# Reshaping a minibinder for oxidized purine nucleoside triphosphate hydrolase

The target is oxidized purine nucleoside triphosphate hydrolase from the bacterial candidate phyla.

Target sequence: MRQDTLVFLLKPETEEILLAMKKRGFGEGKFNGVGGKVAPGEAIEAGAVREAHEEIGVEIEPMNLEKVAELQFSFQGKPDWSIHCHTFICRTWKGLPRESDEMAPQWFPISGIPYERMWIDDKYWLPLVLEGWKLDARFHFNPDGSEILSKSIVRIE

Starting binder sequence: MLSEEEERELERLGGIFARAERGEPVTREEFEAMMSNEAFMNLVHDALGFYEFLAFLLAYRRQ

Predicted starting complex, target first:
């Protein structure tokens, strides 16, 4: 199963979350955390750190990644498209988030997260992890990804 | 073992994909050609993060 990472930076003192807007390509205009595919032979946390640096220029020590969710995405009739996404919160990093040609980072208050400009699944799990849950979630999509056919969310801490 | 024809088709589809990724117009027929080629769709899945892949699937549904 393909492994992906997703990292959200939180400012503990102001209760803000960093979301990055995709500036071009597939997903243009959508906000999300930073992340992507884990490379062959790459540790999960190493992939998360690498993607954060590539996308918004911050340096994260792996020990500062807090695993908060295991997300499994699947598609009806397409078992080879299944993905396991390892989701982290990070409260400590070096550097200032920077806009690149691909990503435009922006700080949002946790109370004002623009879920309507994020992906269809985020509203079901992100509020829970921000309240302090650690969770496993599964989202089963129709073949073109336009509809969640079933979901499960289970608190593990 | 891909034939030369199969390799040329993957290159053609790669060109369509690159245009789509840049936000350039692609036709429904071009999108369907990408979607119907299983080897190409495996390459797309391998190349994109999950949410980018989801966006690719949705891109031409909403015309």
């Amino acid at each position: 199963m393909r492994q992906d990472t997703l990292v959200f930076l939180l400012k503990p003192e102001t209760e803000e979350i960093l979301l990055a807007m995709k500036k071009r390509g597939f997903g243009e205009g959508k906000f999300n955390g930073v992340g992507g595919k884990v490379a062959p032979g790459e540790a999960i946390e190493a992939g998360a750190v690498r993607e954060a640096h590539e996308e918004i220029g911050v340096e994260i020590e792996p020990m500062n990644l807090e695993k908060v969710a295991e997300l499994q995405f699947s598609f009806q009739g397409k078992p080879d498209w299944s993905i396991h996404c390892h989701t982290f919160i990070c409260r400590t990093w070096k550097g200032l988030p920077r806009e690149s040609d691909e990503m435009a980072p922006q700080w949002f208050p946790i109370s004002g997260i623009p879920y309507e400009r994020m992906w269809i699944d985020d509203k079901y799990w992100l509020p829970l992890v921000l309240e302090g849950w650690k969770l496993d979630a599964r989202f089963h999509f129709n073949p073109d990804g336009s509809e969640i056919l079933s979901k499960s969310i289970v608190r593990i801490e | 073992m891909l034939s030369e024809e199969e390799e040329r088709e993957l290159e053609r589809l790669g060109g369509i994909f690159a245009r789509a990724e840049r936000g350039e117009p692609v036709t429904r027929e071009e999108f369907e050609a990408m979607m119907s080629n299983e080897a190409f769709m495996n390459l797309v899945h391998d190349a994109l993060g999950f949410y980018e892949f989801l966006a690719f699937l949705l891109a031409y549904r909403r015309q």

Every structure and effect described here comes from computational prediction rather than measurement.

## Glu52 to Asp and Leu54 to Asp

Q: In the binder's fourth helix, Glu52 forms a salt bridge with target Lys22, while Leu54 nestles among target Phe75, Trp119, Phe141 and Gly145. Is a mutant with Asp at both positions a stronger or weaker binder than the starting design?

A: Much weaker, by prediction, so the starting design remains the current lead. The mutant cannot be placed reliably on the target. Burying a charge among aromatic rings is a plausible cause, though shortening residue 52 may contribute.

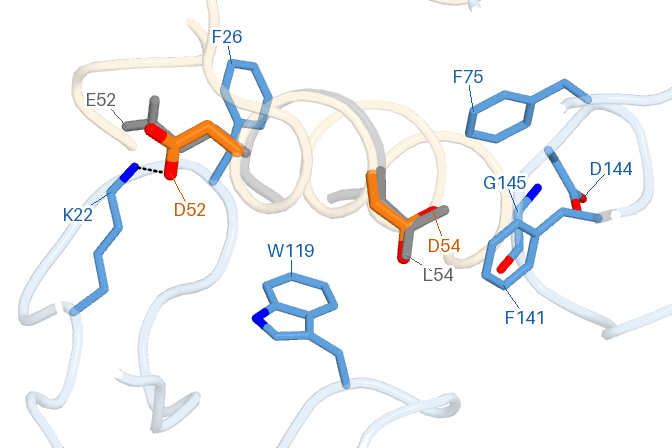
Binder Leu54 to Asp and Glu52 to Asp, with old side chains in gray, new ones in orange, and target residues including Lys22, Phe75, Trp119 and Phe141 in blue. The close-ups each come from a single predicted structure, whose polar contacts are dashed; the text follows the consensus of the predictions, so the two can differ.

## His45 to Phe

Q: His45, in the binder's third helix, rests against target Arg2, Trp81 and Ile83 and hydrogen bonds to the Trp81 backbone. What happens to affinity when it becomes Phe?

A: Predicted affinity rises, and this mutant becomes the current lead. Phe keeps the same neighbors without the bond to Trp81, which binder Asn42 now hydrogen bonds to instead. This largely greasy patch may prefer a nonpolar side chain.

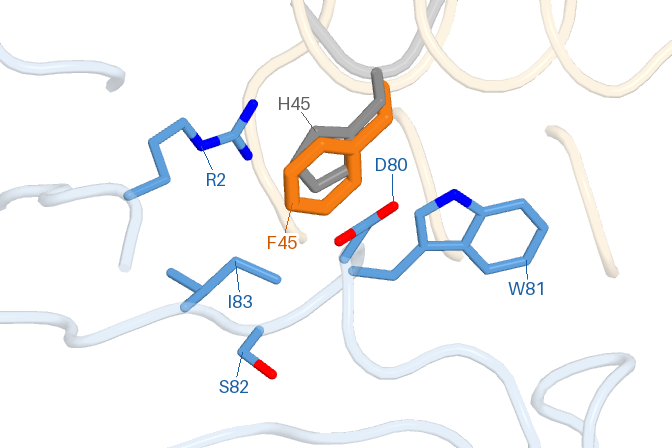
Binder His45 to Phe, beside target Arg2, Trp81 and Ile83.

## Phe45 to Tyr

Q: Binder Phe45 lies against target Arg2, Trp81 and Ile83. What is the effect on affinity of replacing it with Tyr?

A: Computed affinity decreases, so Phe stays. Tyr adds a hydrogen bond to the target's Ser82 backbone, but binder Leu48 loses target Phe26 and binder Leu54 loses target Phe141. Accommodating the hydroxyl may cost packing elsewhere.

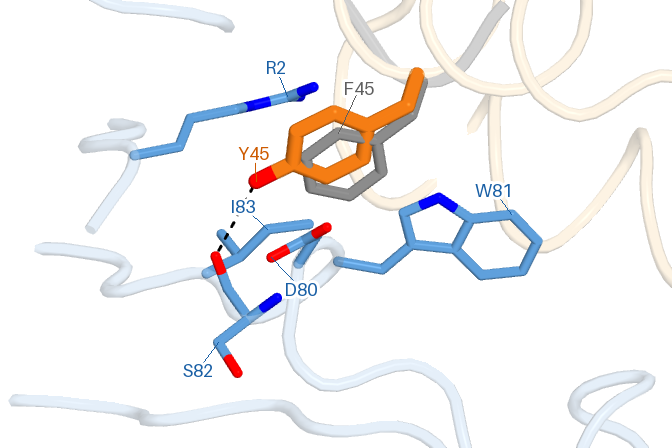
Binder Phe45 to Tyr, with target Trp81, Ser82 and Ile83.

## Phe45 to Val and Leu58 to Val

Q: Binder Phe45 covers that same patch, and Leu58, in the fourth helix, touches target Ser146. Is changing both to Val favorable or unfavorable for binding?

A: Neither; the prediction looks neutral, and the current lead is kept. Val45 holds target Arg2 and Trp81 but loses Ile83, while Val58 only grazes the target. A ring at position 45 appears dispensable, unless the replacements offset each other.

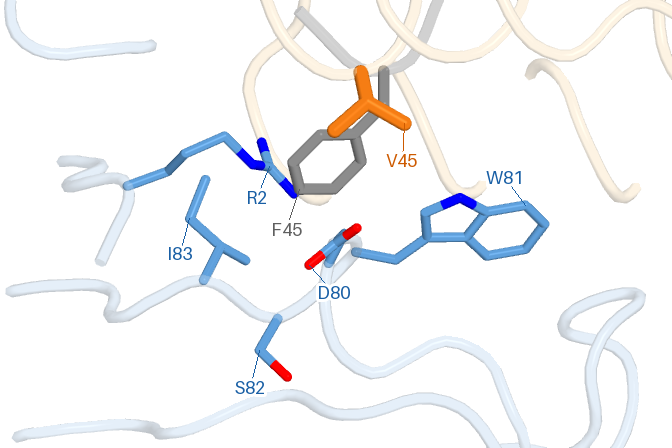
Binder Phe45 to Val, near target Arg2, Trp81 and Ile83.

## Glu21 to Asn and Leu58 to Glu

Q: Glu21, in the binder's first helix, leans on target Phe26, and binder Leu58 meets target Ser146. Do Glu21 to Asn and Leu58 to Glu make a stronger or weaker binder?

A: Neither; it is predicted to be on par with the current lead, which stays. Asn21 hydrogen bonds to the Phe26 backbone, and Glu58 brushes target Lys30 and Trp119. Binder Leu54 loses some packing, perhaps cancelling any gain.

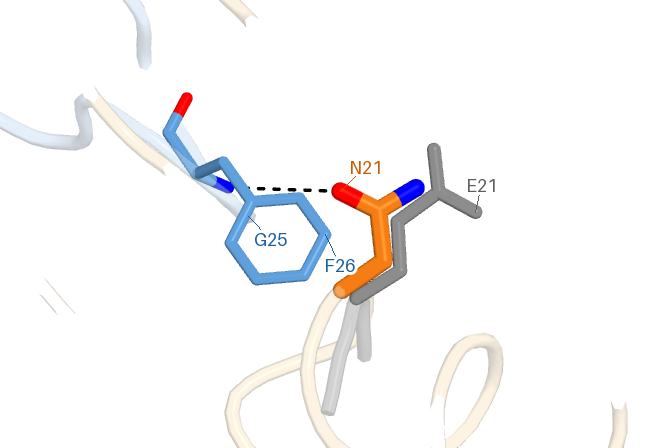
Binder Glu21 to Asn, beside target Gly25 and Phe26.

## Phe45 to Tyr and Tyr51 to Leu

Q: Binder Phe45 sits by target Trp81. Tyr51, in the fourth helix, contacts target Asn32 and Trp119 and hydrogen bonds to Asp121. What happens to affinity with Phe45 to Tyr and Tyr51 to Leu?

A: Modelled affinity falls sharply, and the pair is dropped. Tyr45 again bonds to target Ser82, while Leu51 keeps Asn32 and Trp119 but loses Asp121. Tyr45 alone costs less, suggesting that the ring and hydroxyl of Tyr51 matter.

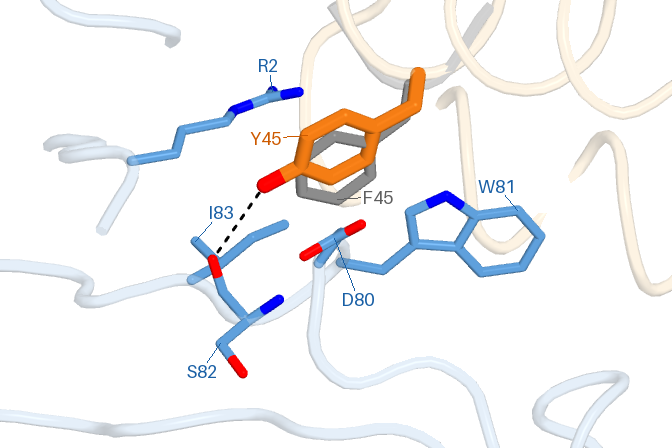
Binder Phe45 to Tyr, near target Arg2, Trp81 and Ser82.

## Phe50 to Trp and Leu57 to Asn

Q: On the binder's fourth helix, Phe50 fits among target Phe73, Phe75, Ile83 and Phe141, and Leu57 touches target Phe75, Trp81 and Asp144. How do Phe50 to Trp and Leu57 to Asn affect affinity?

A: Predicted affinity decreases greatly, so neither is kept. Trp50 occupies the pocket but loses a backbone hydrogen bond to target Asp4, and Asn57 retains only Asp144. Crowding and lost hydrophobic contact could both contribute.

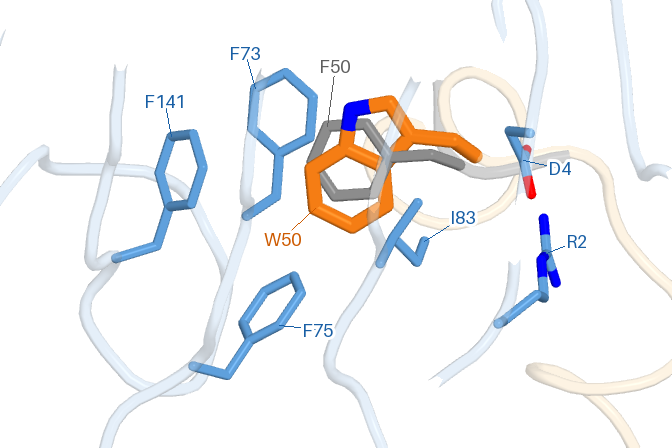
Binder Phe50 to Trp, with target Asp4, Phe73, Phe75, Ile83 and Phe141.

## Met1 to Ser and Ala55 to Gly

Q: Binder Met1 has no lasting target contact, while Ala55, in the fourth helix, sits against target Phe26 and Trp119. Are Met1 to Ser and Ala55 to Gly together favorable or unfavorable?

A: Favorable for predicted binding, and both enter the current lead. Ser1 is also unengaged, and Gly55 only skims target Phe26, Gly27 and Trp119. Removing a methyl group may ease a tight fit, but the contacts do not establish which replacement helps.

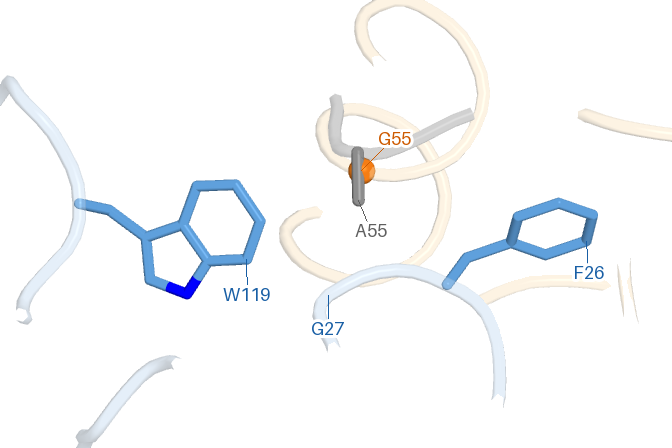
Binder Ala55 to Gly, facing target Phe26, Gly27 and Trp119.

## Glu52 to Gln

Q: Binder Glu52 pairs with the positive charge of target Lys22. Is the Glu52 to Gln mutant a stronger or weaker binder?

A: Neither; its expected affinity is about the same, and Glu stays. Gln loses the salt bridge and makes only glancing contact with target Lys22 and Phe26. The bridge may be worth little because water competes for both charges.

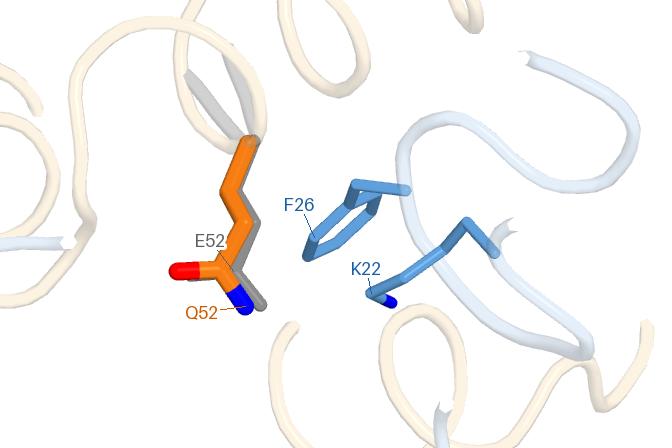
Binder Glu52 to Gln, with target Lys22 and Phe26.

## Ala20 to Trp and Asp46 to Asn

Q: Binder Ala20, in the first helix, touches target Phe26, and Asp46, in the third, hydrogen bonds through its backbone to target Lys37. What happens to affinity with Ala20 to Trp and Asp46 to Asn?

A: Computed affinity holds steady, leaving the current lead unchanged. Both contacts persist. The large Trp finds no additional partner, and a backbone bond presumably depends little on the side chain.

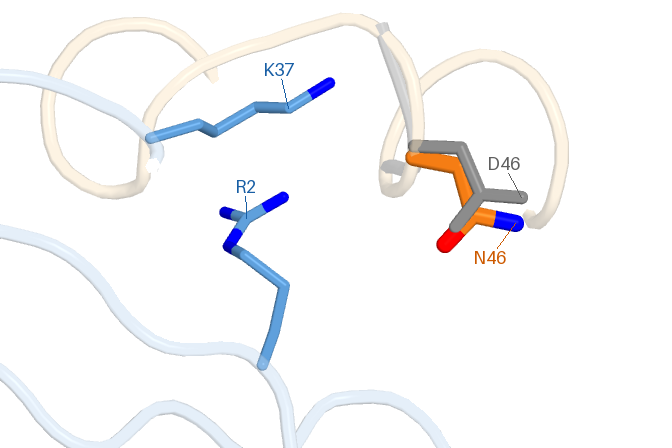
Binder Asp46 to Asn, near target Arg2 and Lys37.

## Phe50 to Trp

Q: Binder Phe50 is surrounded by target Phe73, Phe75, Ile83 and Phe141. What effect does Phe50 to Trp have by itself?

A: Predicted affinity decreases, and Phe is retained. Trp keeps the local contacts, but binder Tyr51 and Leu54 lose some packing, and binder Arg61 loses its salt bridge to target Asp144. The larger ring probably nudges the whole helix.

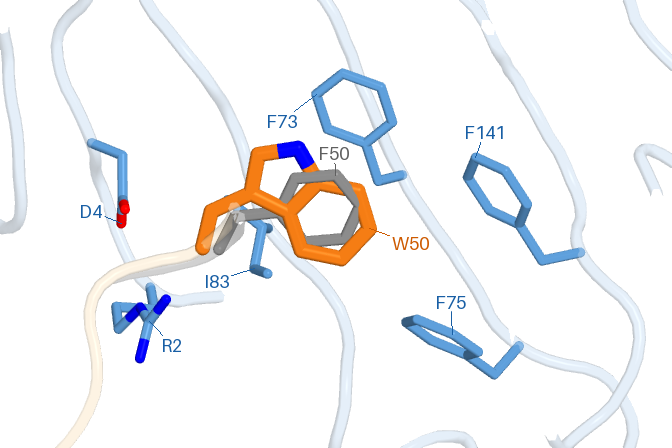
Binder Phe50 to Trp, among target Phe73, Phe75, Ile83 and Phe141.

## Glu21 to Lys and Leu58 to Ile

Q: Binder Glu21 touches target Phe26, and binder Leu58 touches target Ser146. Is combining Glu21 to Lys with Leu58 to Ile favorable or unfavorable?

A: Neither; modelled binding is similar, and the current lead stands. Lys21 still rests on Phe26, while Ile58 switches to target Trp119. Tolerance of a charge reversal suggests that charge matters little at position 21.

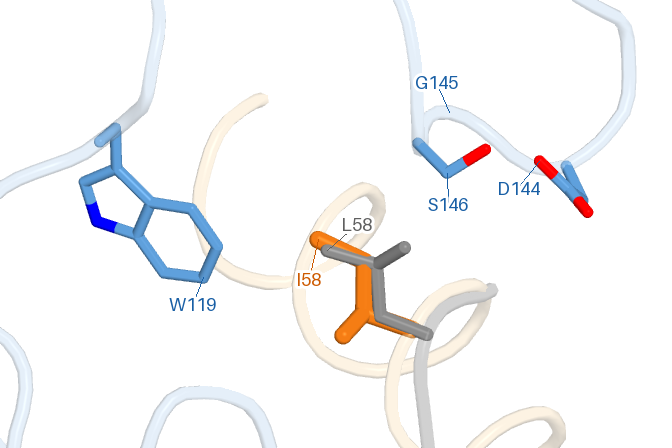
Binder Leu58 to Ile, with target Trp119 and Ser146.

## Glu21 to Asp and Leu48 to Ala

Q: Binder Glu21 and Leu48, the latter in the loop before the fourth helix, both contact target Phe26. Do Glu21 to Asp and Leu48 to Ala give a stronger or weaker binder?

A: Weaker in the prediction, so the mutant is set aside. Asp21 adds a backbone hydrogen bond with target Gly25. Ala48 keeps its backbone bond to target Arg2 but misses Phe26. Since position 21 tolerates other changes, trimming Leu48 is the likelier cause, though it is not tested alone.

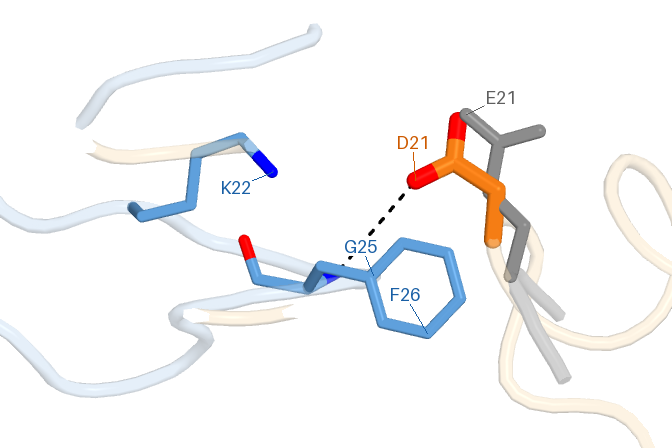
Binder Glu21 to Asp, near target Lys22, Gly25 and Phe26.

## Gly55 to Arg and Arg61 to Gln

Q: Binder Gly55 lies close to target Phe26, Gly27 and Trp119. Farther along the helix, Arg61 forms a salt bridge with target Asp144 and hydrogen bonds to Ser146. What happens to affinity with Gly55 to Arg and Arg61 to Gln?

A: Predicted affinity falls steeply, and neither is adopted. Arg55 presses against those neighbors and bonds to the backbone of target Phe26 and Glu28, while Gln61 makes only a hydrogen bond to Asp144. Bulk at 55, lost charge at 61, or both may be responsible.

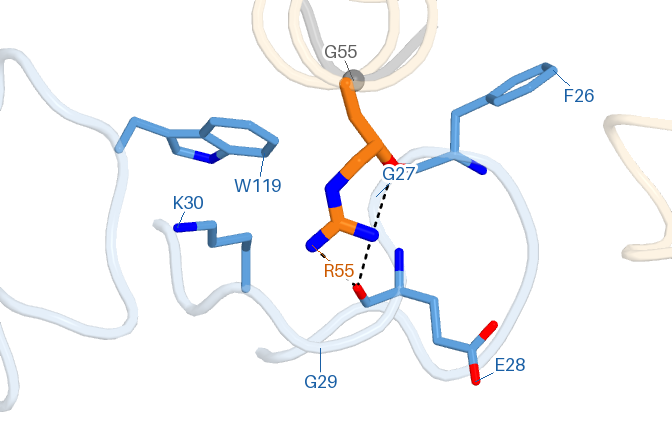
Binder Gly55 to Arg, with target Phe26, Gly27, Glu28 and Trp119.

## Gly55 to Met

Q: Binder Gly55 makes only faint contact with target Phe26, Gly27 and Trp119. How does Gly55 to Met alone affect affinity?

A: Computed affinity decreases greatly, so Gly stays. Met contacts those residues and target Lys30, yet binder Phe50 loses target Phe141 and binder Leu54 loses Trp119. A long side chain here seems to act as a wedge, which would also fit the Arg mutant.

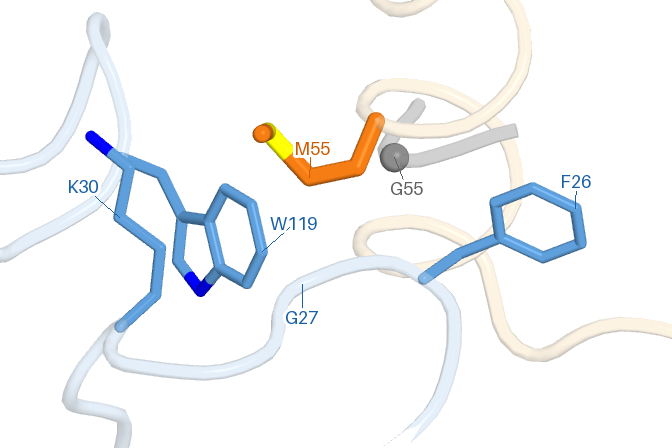
Binder Gly55 to Met, beside target Phe26, Gly27, Lys30 and Trp119.

## Phe45 to His and Gly55 to Ala

Q: Binder Phe45 contacts target Arg2, Trp81 and Ile83, while Gly55 hovers by target Phe26 and Trp119. Are the reversions Phe45 to His and Gly55 to Ala favorable or unfavorable?

A: Unfavorable for predicted binding, and the current lead holds. His regains its bond to the Trp81 backbone, and Ala again meets Phe26 and Trp119. Binder Ser1 is still present, so it seems unable to supply the earlier gains alone.

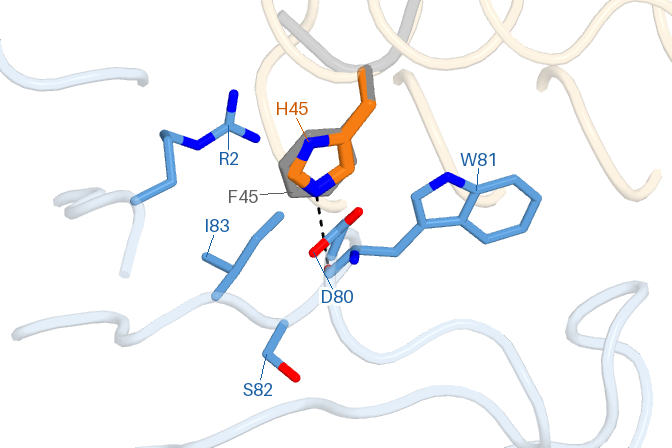
Binder Phe45 to His, with target Arg2, Trp81 and Ile83.

## Leu48 to Val and Phe56 to Ser

Q: The binder's loop residue Leu48 and fourth-helix Phe56 both lie against target Phe26. Is the mutant with Leu48 to Val and Phe56 to Ser stronger or weaker?

A: It is predicted to be far weaker and is discarded. Val48 loses Phe26, Ser56 still touches it, and contacts shift elsewhere. Thinner hydrophobic cover around Phe26 is a reasonable explanation, though each replacement's share is unknown.

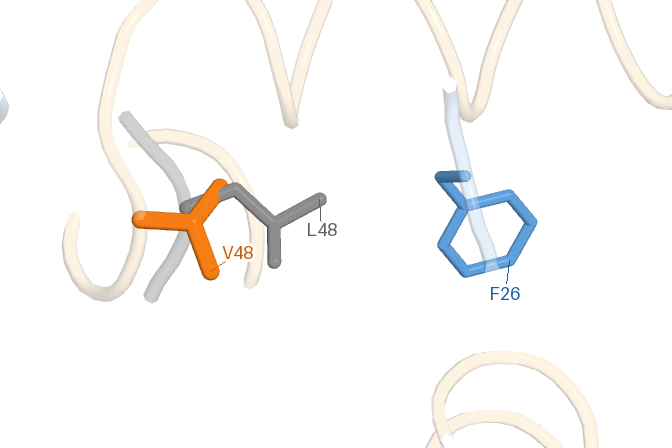
Binder Leu48 to Val, near target Phe26.

## Phe45 to Ala and Leu58 to Glu

Q: Binder Phe45 rests on target Arg2, Trp81 and Ile83, and binder Leu58 on target Ser146. What happens to affinity with Phe45 to Ala and Leu58 to Glu?

A: Modelled affinity rises, making this the current lead. Ala45 keeps Trp81 and its backbone bond to Arg2, and binder Asn42 gains a hydrogen bond to target Asp80. Glu58 forms a salt bridge with target Lys30 and lies against Trp119. The earlier mutant carrying Glu58 lacks that bridge and looks neutral, so smaller residues at 45 and 55 may allow a different seating.

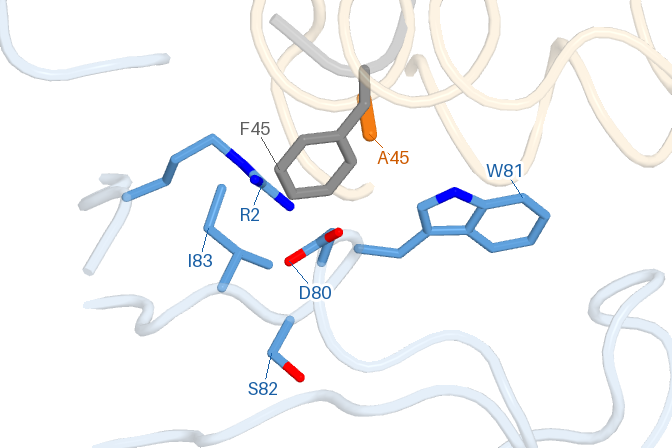
Binder Phe45 to Ala, with target Arg2, Asp80 and Trp81.

## Asp46 to Asn

Q: Binder Asp46 now touches target Arg2 and keeps its backbone bond to target Lys37. What is the effect of Asp46 to Asn alone?

A: There is no discernible effect on predicted affinity, and Asp stays. Asn makes the same contacts, suggesting that the negative charge adds little.

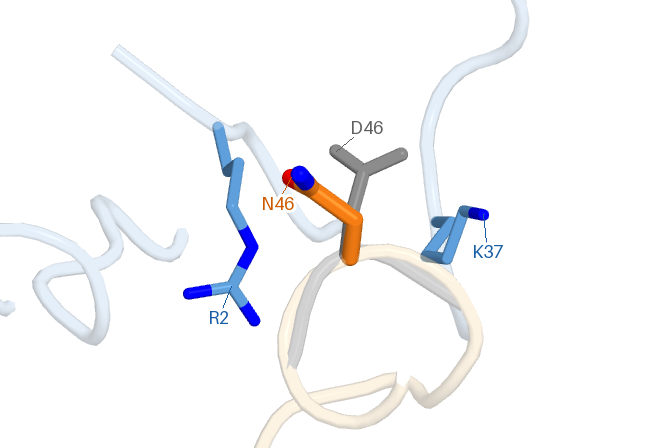
Binder Asp46 to Asn, beside target Arg2 and Lys37.

## The final design

The best design overall carries Met1 to Ser, His45 to Ala, Ala55 to Gly and Leu58 to Glu. Its interface is confidently modelled, and its predicted binding is far better than the starting design's.

Final binder sequence: SLSEEEERELERLGGIFARAERGEPVTREEFEAMMSNEAFMNLVADALGFYEFLGFLEAYRRQ

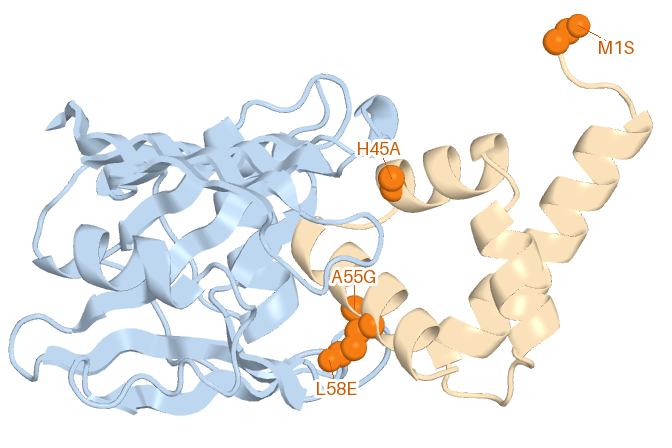
The final complex, with the target in pale blue, the binder in pale orange, and side chains that differ from the start as orange spheres.

## What this target wants from a binder

The predictions favor an interface carried by the binder's fourth helix. Phe50 fills the target's pocket of Phe73, Phe75, Ile83 and Phe141. Binder Tyr51 offers a ring to target Trp119 and hydrogen bonds to Asp121 and Asp122. Binder Phe53, Leu54 and Leu57 supply hydrophobic surface around target Phe75, while binder Phe17 and Phe56 cover target Phe26.

Around this core, the predictions favor Gly at binder position 55 and a nonpolar residue at 45, with the best result when Ala45 accompanies a Glu58 that reaches target Lys30. Binder positions 20, 21, 46 and 52 appear more forgiving.

They disfavor long side chains at 55, Trp at 50, and His or Tyr at 45. Mutants that shrink Leu48, remove Tyr51, or put polar residues at 54, 56 or 57 also fare poorly, although that evidence comes from paired replacements. An added hydrogen bond or contact is not expected to help when it disturbs the hydrophobic core.